Reshaping a minibinder against a DUF1090 protein

The target, a DUF1090 domain-containing protein from Luteibacter anthropi: MMFALIVASSAATAQSGGCDAKRQVIEGEIAYARAHANPARVQGLQRALAEVEAHCTDESLRSDAAKKISKAQDKLAKKQLDLKEARDQGKSPEKITERQRKVDDAHAELEQAIMDAK

The starting binder, 89 residues long: MPSSRTRRKRRALRKLRRKLKKAKDSGASPEDIIKLIRDALKSDDFSDFGKSDSDRSVFEAYFNALIDSNASDDTIYEELLWFLEILFL

The predicted pose of the binder on its target:
Amino acid sequence: MMFALIVASSAATAQSGGCDAKRQVIEGEIAYARAHANPARVQGLQRALAEVEAHCTDESLRSDAAKKISKAQDKLAKKQLDLKEARDQGKSPEKITERQRKVDDAHAELEQAIMDAK
Amino acid sequence: MPSSRTRRKRRALRKLRRKLKKAKDSGASPEDIIKLIRDALKSDDFSDFGKSDSDRSVFEAYFNALIDSNASDDTIYEELLWFLEILFL
Repeated sequence: MMFALIVASSAATAQSGGCDAKRQVIEGEIAYARAHANPARVQGLQRALAEVEAHCTDESLRSDAAKKISKAQDKLAKKQLDLKEARDQGKSPEKITERQRKVDDAHAELEQAIMDAK
Repeated sequence: MPSSRTRRKRRALRKLRRKLKKAKDSGASPEDIIKLIRDALKSDDFSDFGKSDSDRSVFEAYFNALIDSNASDDTIYEELLWFLEILFL
């Protein structure tokens, strides 16, 4: 059954958003750089890793997610206001349709930001 | 198959890469390049992966290591673009 192999691969990528995932990516790149005799990249990645260990926490990631959602909410509200103003001013159907599309795009961005926070 | 978020991230990085190439071809210094990256990371195009203090701090640590190693301007340019992709995709 091919599904068992796919699930194992998906489980590895499903952990990519947390502080441990950031650390693991950088550690893997350090190992690769050492294996390919790139000591300058190793040095840079080691400093980046130290910064992750000093400053990346689950609380900081939750705060970042909340900021992304808030920004997407503000963008949606602005596009909704733009649409309302265009209708109130009697803009052409073409201009109304374009502003509706921008509202729909902003709404999709908000939905994605909420999904990313889970 | 990459998600729509991944496609948006790749598109934003491609747009930034083109902007940085124009600056580099016009003689921009590494300091000019890092400033353009900082501004891009604050923009809506990078809302998914460039606004946290933690992510910026990690990126800045990489930049400072390149400067401290006396890497050439071309190396700094290439390494910063590479690390953006590693950190944020």

The site is mostly helical. The target's Gly44, Leu45, Ala48 and Val52 form a nonpolar patch, bordered by its charged Lys22, Glu29, Arg41, Arg47 and Glu51, with Asp64 and Asp116 farther along. The binder meets it mainly through helices 3 and 4 and the loop before helix 3.

All structures and binding effects here, however plausible, are computed rather than measured. Edited residues always belong to the binder, and the residues they touch to the target. The starting design is the first lead.

Q: Loop residue Ser52 hydrogen-bonds to Asp64, and Tyr62 in helix 3 rests on Gly44 and Leu45. Is Ser52Tyr + Tyr62Gln an improvement or a regression?

A: A large predicted regression, with no reliable binding pose. Glutamine probably covers the nonpolar patch poorly, though a bulky ring at 52 could also interfere.

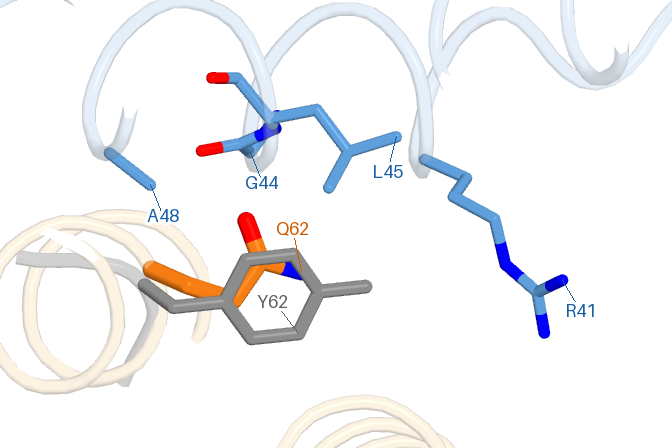
Tyr62Gln overlaid on the lead's pose near Gly44 and Leu45, with the old side chain gray, the new one orange and target residues blue. Each close-up shows one of several predicted models, with close polar atoms joined by dashes; the text follows the consensus of the predictions, so the two can differ.

Q: Lys51 sits near the like-charged Lys71. In helix 3, Ser57 hydrogen-bonds to Glu51, Asn64 grazes Arg47 and Ala65 lies against it. Which binds more strongly, Lys51Arg + Ser57Gln + Asn64Met + Ala65Pro or the current lead?

A: The lead, by a wide predicted margin. The variant finds no convincing placement. Proline is a natural suspect, since it disrupts helices.

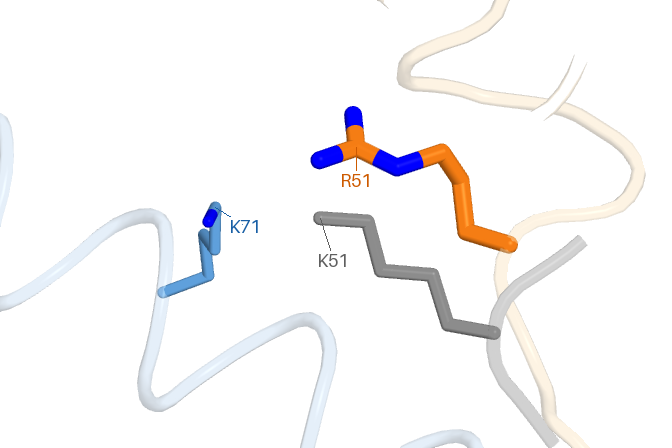
Lys51Arg beside the target's Lys71.

Q: Arg5 in helix 1 forms a salt bridge with Asp116, as Asp68 does with Arg47. Ser54 brushes His55 and Cys56, and Trp82 in helix 4 covers Glu29, Arg41 and Leu45. With Arg5His + Ser54Asp + Asp68Tyr + Trp82Met, which way would binding move?

A: Sharply downward, most likely, and the modelled docking becomes uncertain. Methionine may be unable to replace tryptophan's broad face, but no edit is isolated.

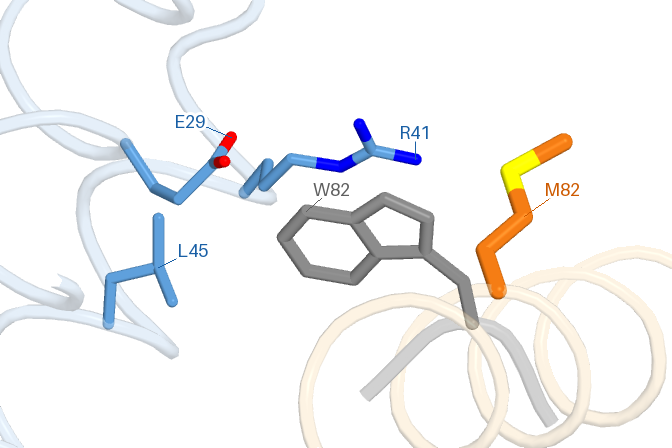
Trp82Met overlaid on the lead's pose, with Glu29, Arg41 and Leu45.

Q: Arg5 pairs with Asp116, Lys42 has no lasting contact, Ser47 skims Lys68 and Tyr62 covers Gly44 and Leu45. Should I expect Arg5Tyr + Lys42Gln + Ser47Trp + Tyr62Thr to leave binding intact?

A: Expect a change, much for the worse. No dependable pose emerges. Short, branched threonine plausibly leaves bare the surface that Tyr62 covers.

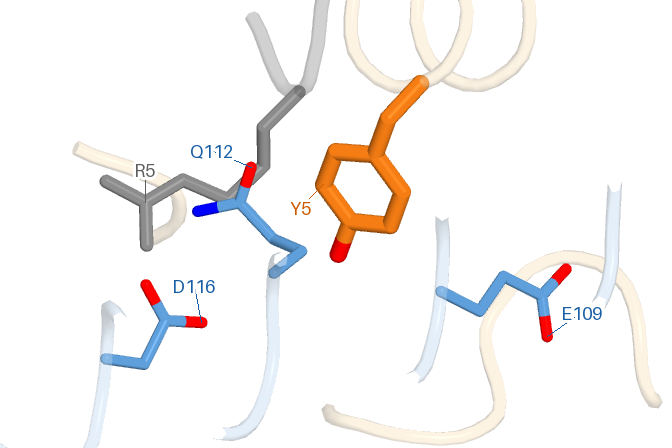
Arg5Tyr near Glu109, Gln112 and Asp116.

Q: Asp55 and Glu79 form salt bridges with Lys22 and Arg41, Tyr62 sits on the nonpolar patch, and Ser69 grazes Gln43. What is the impact of Asp55Thr + Tyr62Met + Ser69Tyr + Glu79Gln?

A: Strongly negative in the prediction, with no settled pose. Two acids facing positive target residues are neutralized and a flat ring becomes a flexible chain; either could matter.

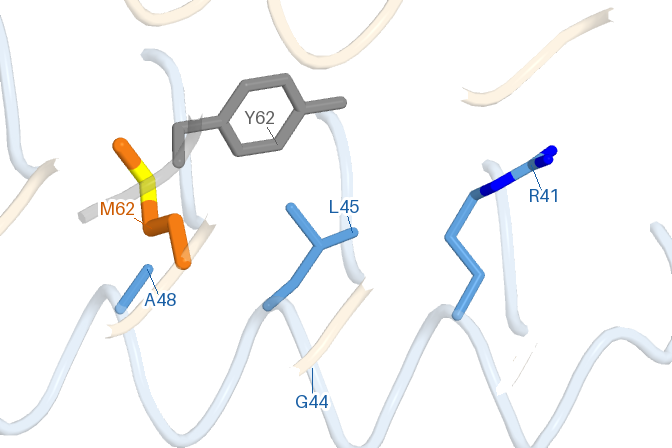
Tyr62Met with Arg41, Gly44, Leu45 and Ala48.

Q: Arg5 pairs with Asp116 and Asp55 with Lys22, while Ser52 bonds to Asp64 and Ser54 brushes His55 and Cys56. What is the expected outcome of Arg5Ala + Ser52Asn + Ser54Ile + Asp55Leu?

A: Probably diminished binding. Ile54 settles against His55 and Cys56, and Leu55 against Lys22, but Ala5 and Asn52 hold no partner. The binder's Asp44 also loses its salt bridge to Lys71. The new packing apparently cannot repay the lost polar links.

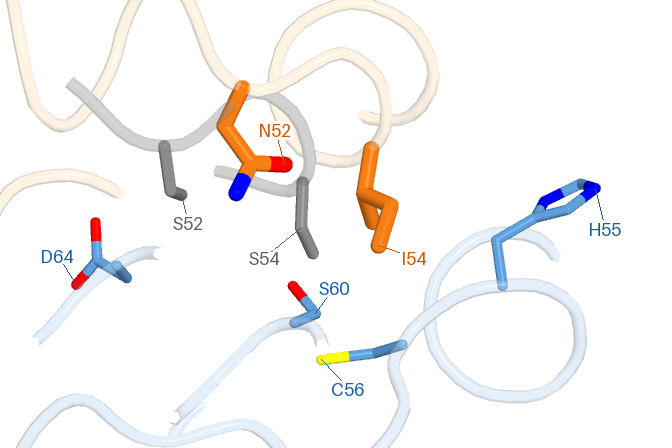
Ser54Ile and Ser52Asn near His55, Cys56, Ser60 and Asp64.

Q: Starting again from Arg5 on Asp116 and Tyr62 on Gly44 and Leu45, is Arg5Leu + Tyr62His a step forward or back?

A: A long step back, as computed, with no trustworthy pose. Histidine keeps a ring, but perhaps one too small and polar for this patch. The Arg5 edit may contribute.

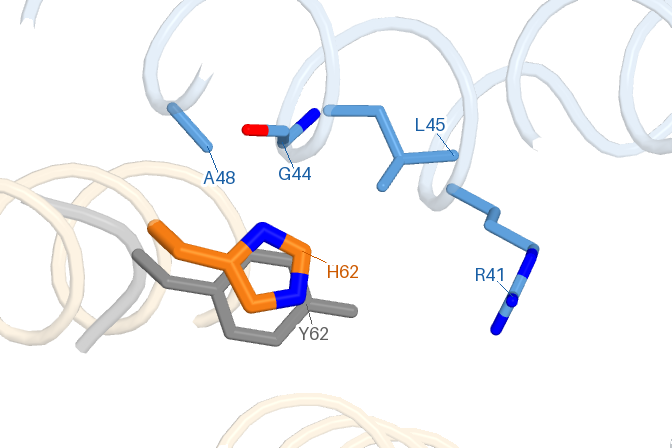
Tyr62His with Arg41, Gly44, Leu45 and Ala48.

Q: Loop residue Asp48 makes a backbone hydrogen bond to Lys68 and lies near the like-charged Asp116, while Asp68 pairs with Arg47. How does Asp48Asn + Asp68Leu rank against the current lead?

A: The lead is predicted to bind more strongly. Asn48 only brushes Lys68 and Glu109, Leu68 finds no partner, and the binder's Ile86 slips off Glu29. Any relief of repulsion seems outweighed by contacts lost without replacement.

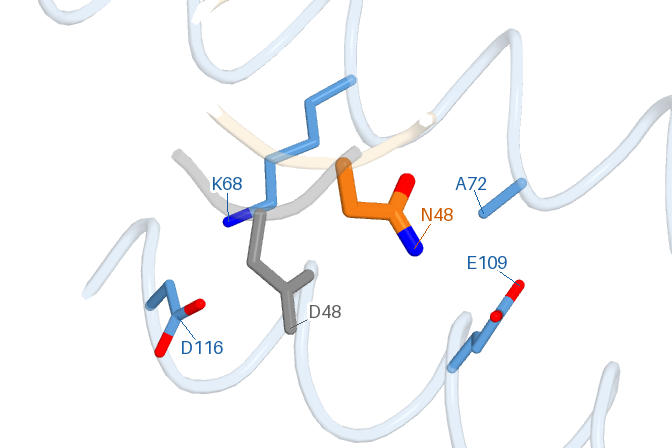
Asp48Asn near Lys68, Glu109 and Asp116.

Q: Asp44 pairs with Lys71 and Glu79 with Arg41, Ser57 bonds to Glu51, and Phe83 in helix 4 rests on Leu45 and Ala48. If the lead acquires Asp44Ser + Ser57Met + Glu79Asn + Phe83Met, where does binding go?

A: Far downward, most likely; the model cannot place the binder with confidence. Losing the acid opposite Arg41, losing a ring from the patch or crowding Glu51 could each be responsible.

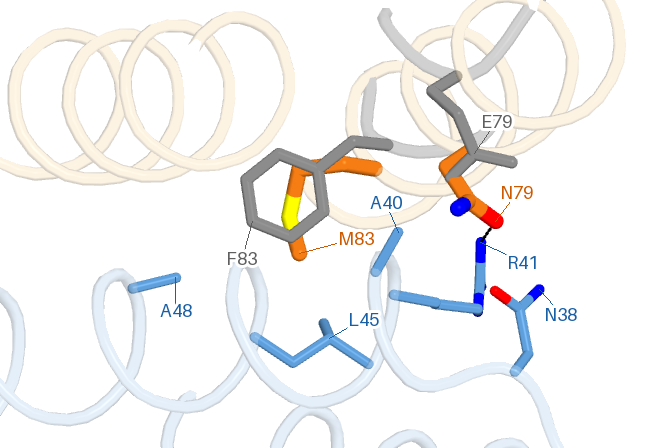
Phe83Met and Glu79Asn near Arg41, Leu45 and Ala48.

Q: Phe49 has no regular partner, while Ser57 meets Glu51, Tyr62 meets Gly44 and Leu45, and Ala65 meets Arg47. Would Phe49Lys + Ser57Arg + Tyr62Arg + Ala65Ile preserve binding or change it?

A: The prediction is a severe change for the worse, without a credible pose. Arg62 would put charge on a nonpolar surface near the target's own arginines, and the larger residues at 57 and 65 may not fit.

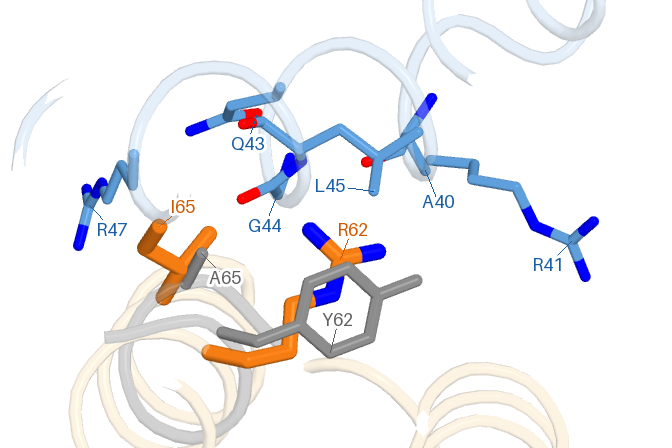
Tyr62Arg and Ala65Ile overlaid on the lead's pose, with Arg41, Gly44, Leu45 and Arg47.

Q: Phe46 and Leu89 lie in loops, neither in sustained contact with the target. How would you describe the impact of Phe46Arg + Leu89Asn?

A: Positive, according to the prediction, and both edits enter the lead. Neither new residue holds on to the target. Elsewhere, the binder's Arg8 pairs with Asp116 and its Phe83 reaches Ile26, while its Asp44 lets go of Lys71. The edited residues' contacts do not explain the gain, so the effect may be indirect.

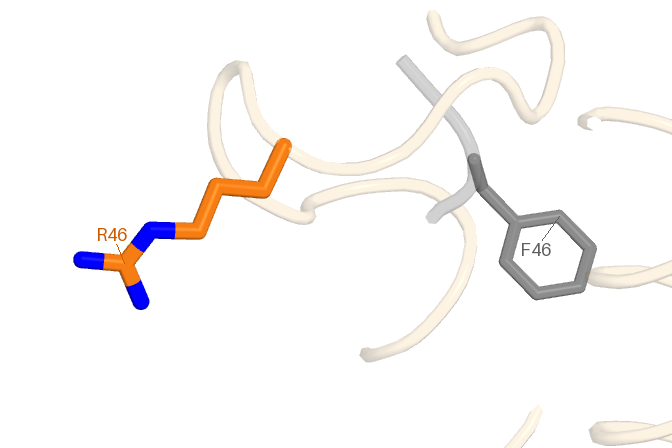
Phe46Arg, with the earlier binder overlaid on the variant's pose and no target residue near enough to draw.

Q: In helix 3, Val58 nestles against Ala48, Glu51 and Val52, and Ala65 against Arg47. What outcome is expected from Val58Ile + Ala65Gly?

A: Probably improved binding, and this variant becomes the lead. The pose shifts: Ile58 lies on Glu51 and Val52, and Gly65 lightly touches Gln43, Gly44 and Arg47. The binder's Ser52 regains its bond to Asp64 and its Ser57 presses on Glu51, while Arg8 leaves Asp116 and Ser54 leaves His55 and Cys56. More nonpolar bulk at 58 and less at 65 may together seat the helix better.

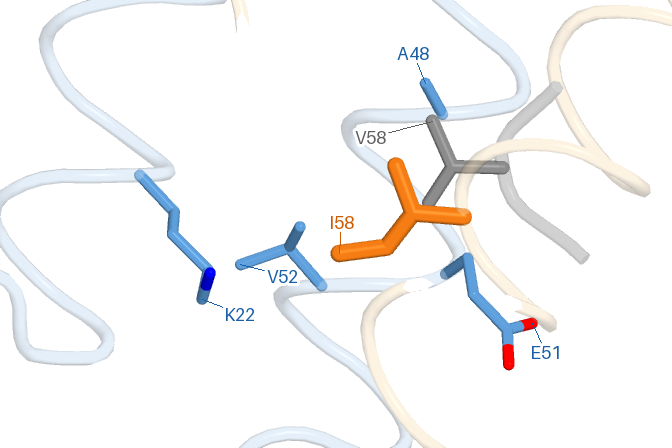
Val58Ile with Lys22, Ala48, Glu51 and Val52.

Q: Asp48 now has no stable contact, and Ser52 bonds to Asp64. Is Asp48Phe + Ser52Val an improvement or a regression?

A: Neither; it is predicted to perform on par, so the lead stays. Phe48 finds no partner, and Val52 leans on Asp64 without a hydrogen bond. That bond appears dispensable here.

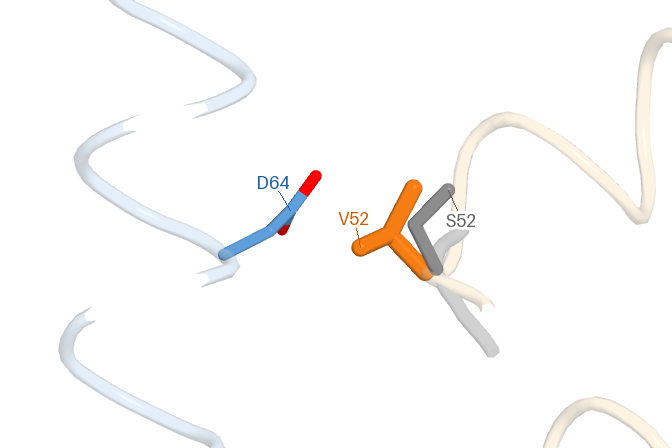
Ser52Val beside the target's Asp64.

Q: Arg5 lies along Gln112 and pairs with Asp116, and Tyr62 still covers Gly44 and Leu45. Which ranks higher, Arg5Gln + Tyr62Phe or the current lead?

A: Neither; their predicted binding looks equivalent, and the lead is kept. Gln5 only skims Asp116, while Phe62 keeps both contacts. This suggests that the benzene ring matters at 62, and that its hydroxyl and the Arg5 salt bridge add little.

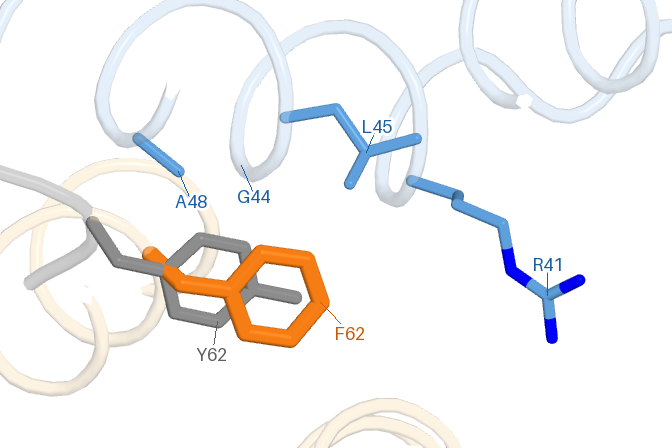
Tyr62Phe with Arg41, Gly44, Leu45 and Ala48.

Q: Arg5 meets Gln112 and Asp116, Arg8 is unengaged, Ala61 fits against Arg47 and Glu51, and Leu66 against Ala40. Which way would Arg5Asn + Arg8Ile + Ala61Lys + Leu66Met move binding?

A: Downward, most likely, with a shifted pose. Asn5 keeps Gln112, Ile8 meets Asp105, Lys61 retains both neighbours, and Met66 only grazes Ala40 and Gly44. Asp64 trades its bond from the binder's Ser52 to Ser54, and Ile58 gains Ala48. However, the binder's Arg56 nears the like-charged Lys71, and its Trp82 loses Glu29 and Leu45, which plausibly costs more.

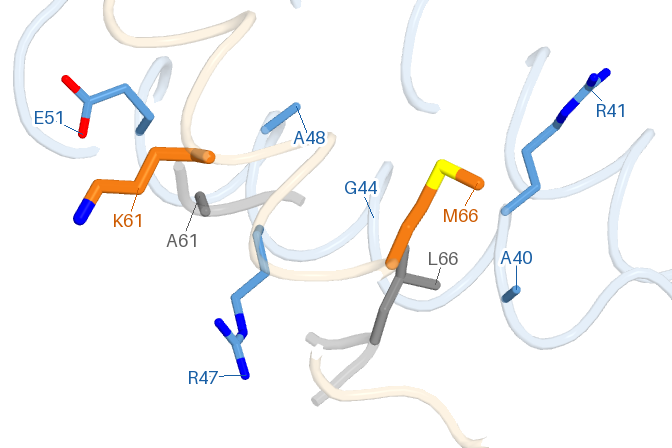
Ala61Lys and Leu66Met near Ala40, Gly44, Arg47 and Glu51.

Q: Asn64 skims Arg47, Gly65 skims Gln43, Gly44 and Arg47, Asp68 pairs with Arg47, and Ser69 rests on Ala40 and Gln43. Should Asn64Asp + Gly65Met + Asp68Val + Ser69Thr leave binding as it is?

A: No, it is predicted to become much weaker. Asp64 of the binder still only skims Arg47. Met65 presses on all three neighbours, but Val68 and Thr69 lose their partners, as do the binder's Ser52 and Leu66. Methionine may wedge the helices apart.

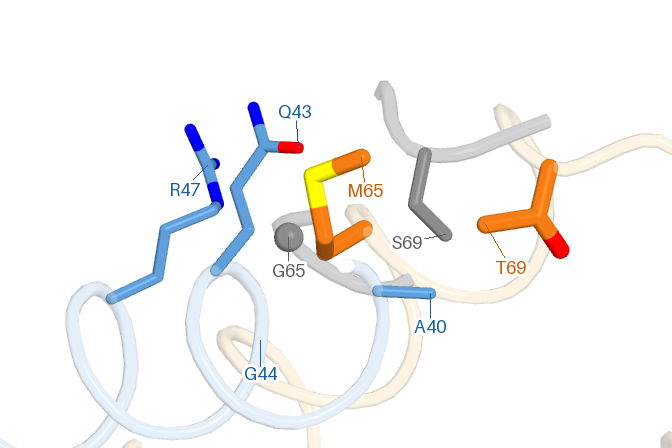
Gly65Met and Ser69Thr near Ala40, Gln43, Gly44 and Arg47.

Q: Ile34 in helix 2 has no fixed target contact, Ser54 grazes Asp64, Ser57 bonds to Glu51 and Asp68 pairs with Arg47. What is the impact of Ile34Lys + Ser54Thr + Ser57Gly + Asp68Ala?

A: Positive, most likely, and all four are carried forward. Thr54 rests on Cys56 and hydrogen-bonds to Asp64, Gly57 and Ala68 touch only lightly, and Lys34 stays unengaged. The binder's Ile58 gains Ala48, while its Arg5 packs less against Asp116. Threonine's methyl and hydroxyl suit its two partners, and smaller neighbours may ease the fit, though the credit cannot be divided.

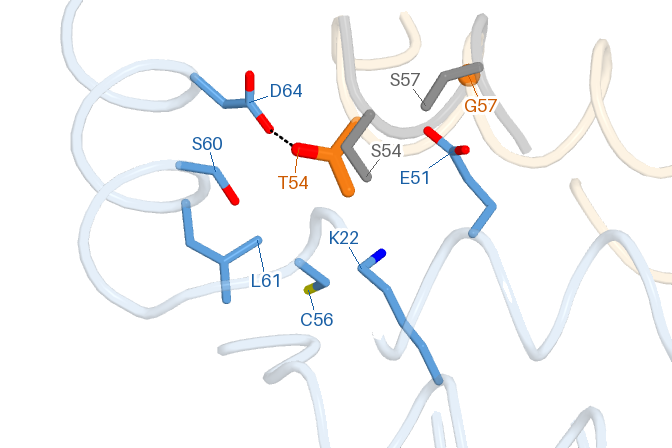
Ser54Thr and Ser57Gly near Glu51, Cys56 and Asp64.

This last variant is the best overall, predicted to bind far better than the start and with a confidently modelled interface: MPSSRTRRKRRALRKLRRKLKKAKDSGASPEDIKKLIRDALKSDDRSDFGKSDTDRGIFEAYFNGLIASNASDDTIYEELLWFLEILFN

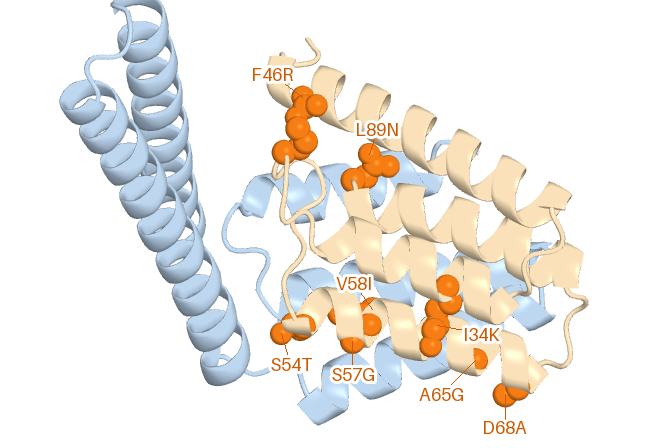
The final complex, with the target pale blue, the binder pale orange and side chains that differ from the start as orange spheres.

The predictions favor a nonpolar centre on the binder: tyrosine or phenylalanine at 62 over the target's Gly44 and Leu45, isoleucine at 58 on Ala48 and Val52, and Trp82 across Glu29, Arg41 and Leu45. Around it, the best design keeps Asp55 opposite Lys22, Glu79 opposite Arg41, Leu66 and Ser69 on Ala40, and Thr54 between Cys56 and Asp64. Its salt bridge from Arg5 and hydrogen bond from Ser52 look negotiable.

They also favor small side chains at binder positions 57, 61, 65 and 68, where helix 3 runs along the target's Arg47 and Glu51. The things to avoid appear to be bulk at those positions, proline in that helix, loss of the benzene ring at 62 and removal of the acids at 55 and 79. Because every variant combines edits, these preferences remain inferences.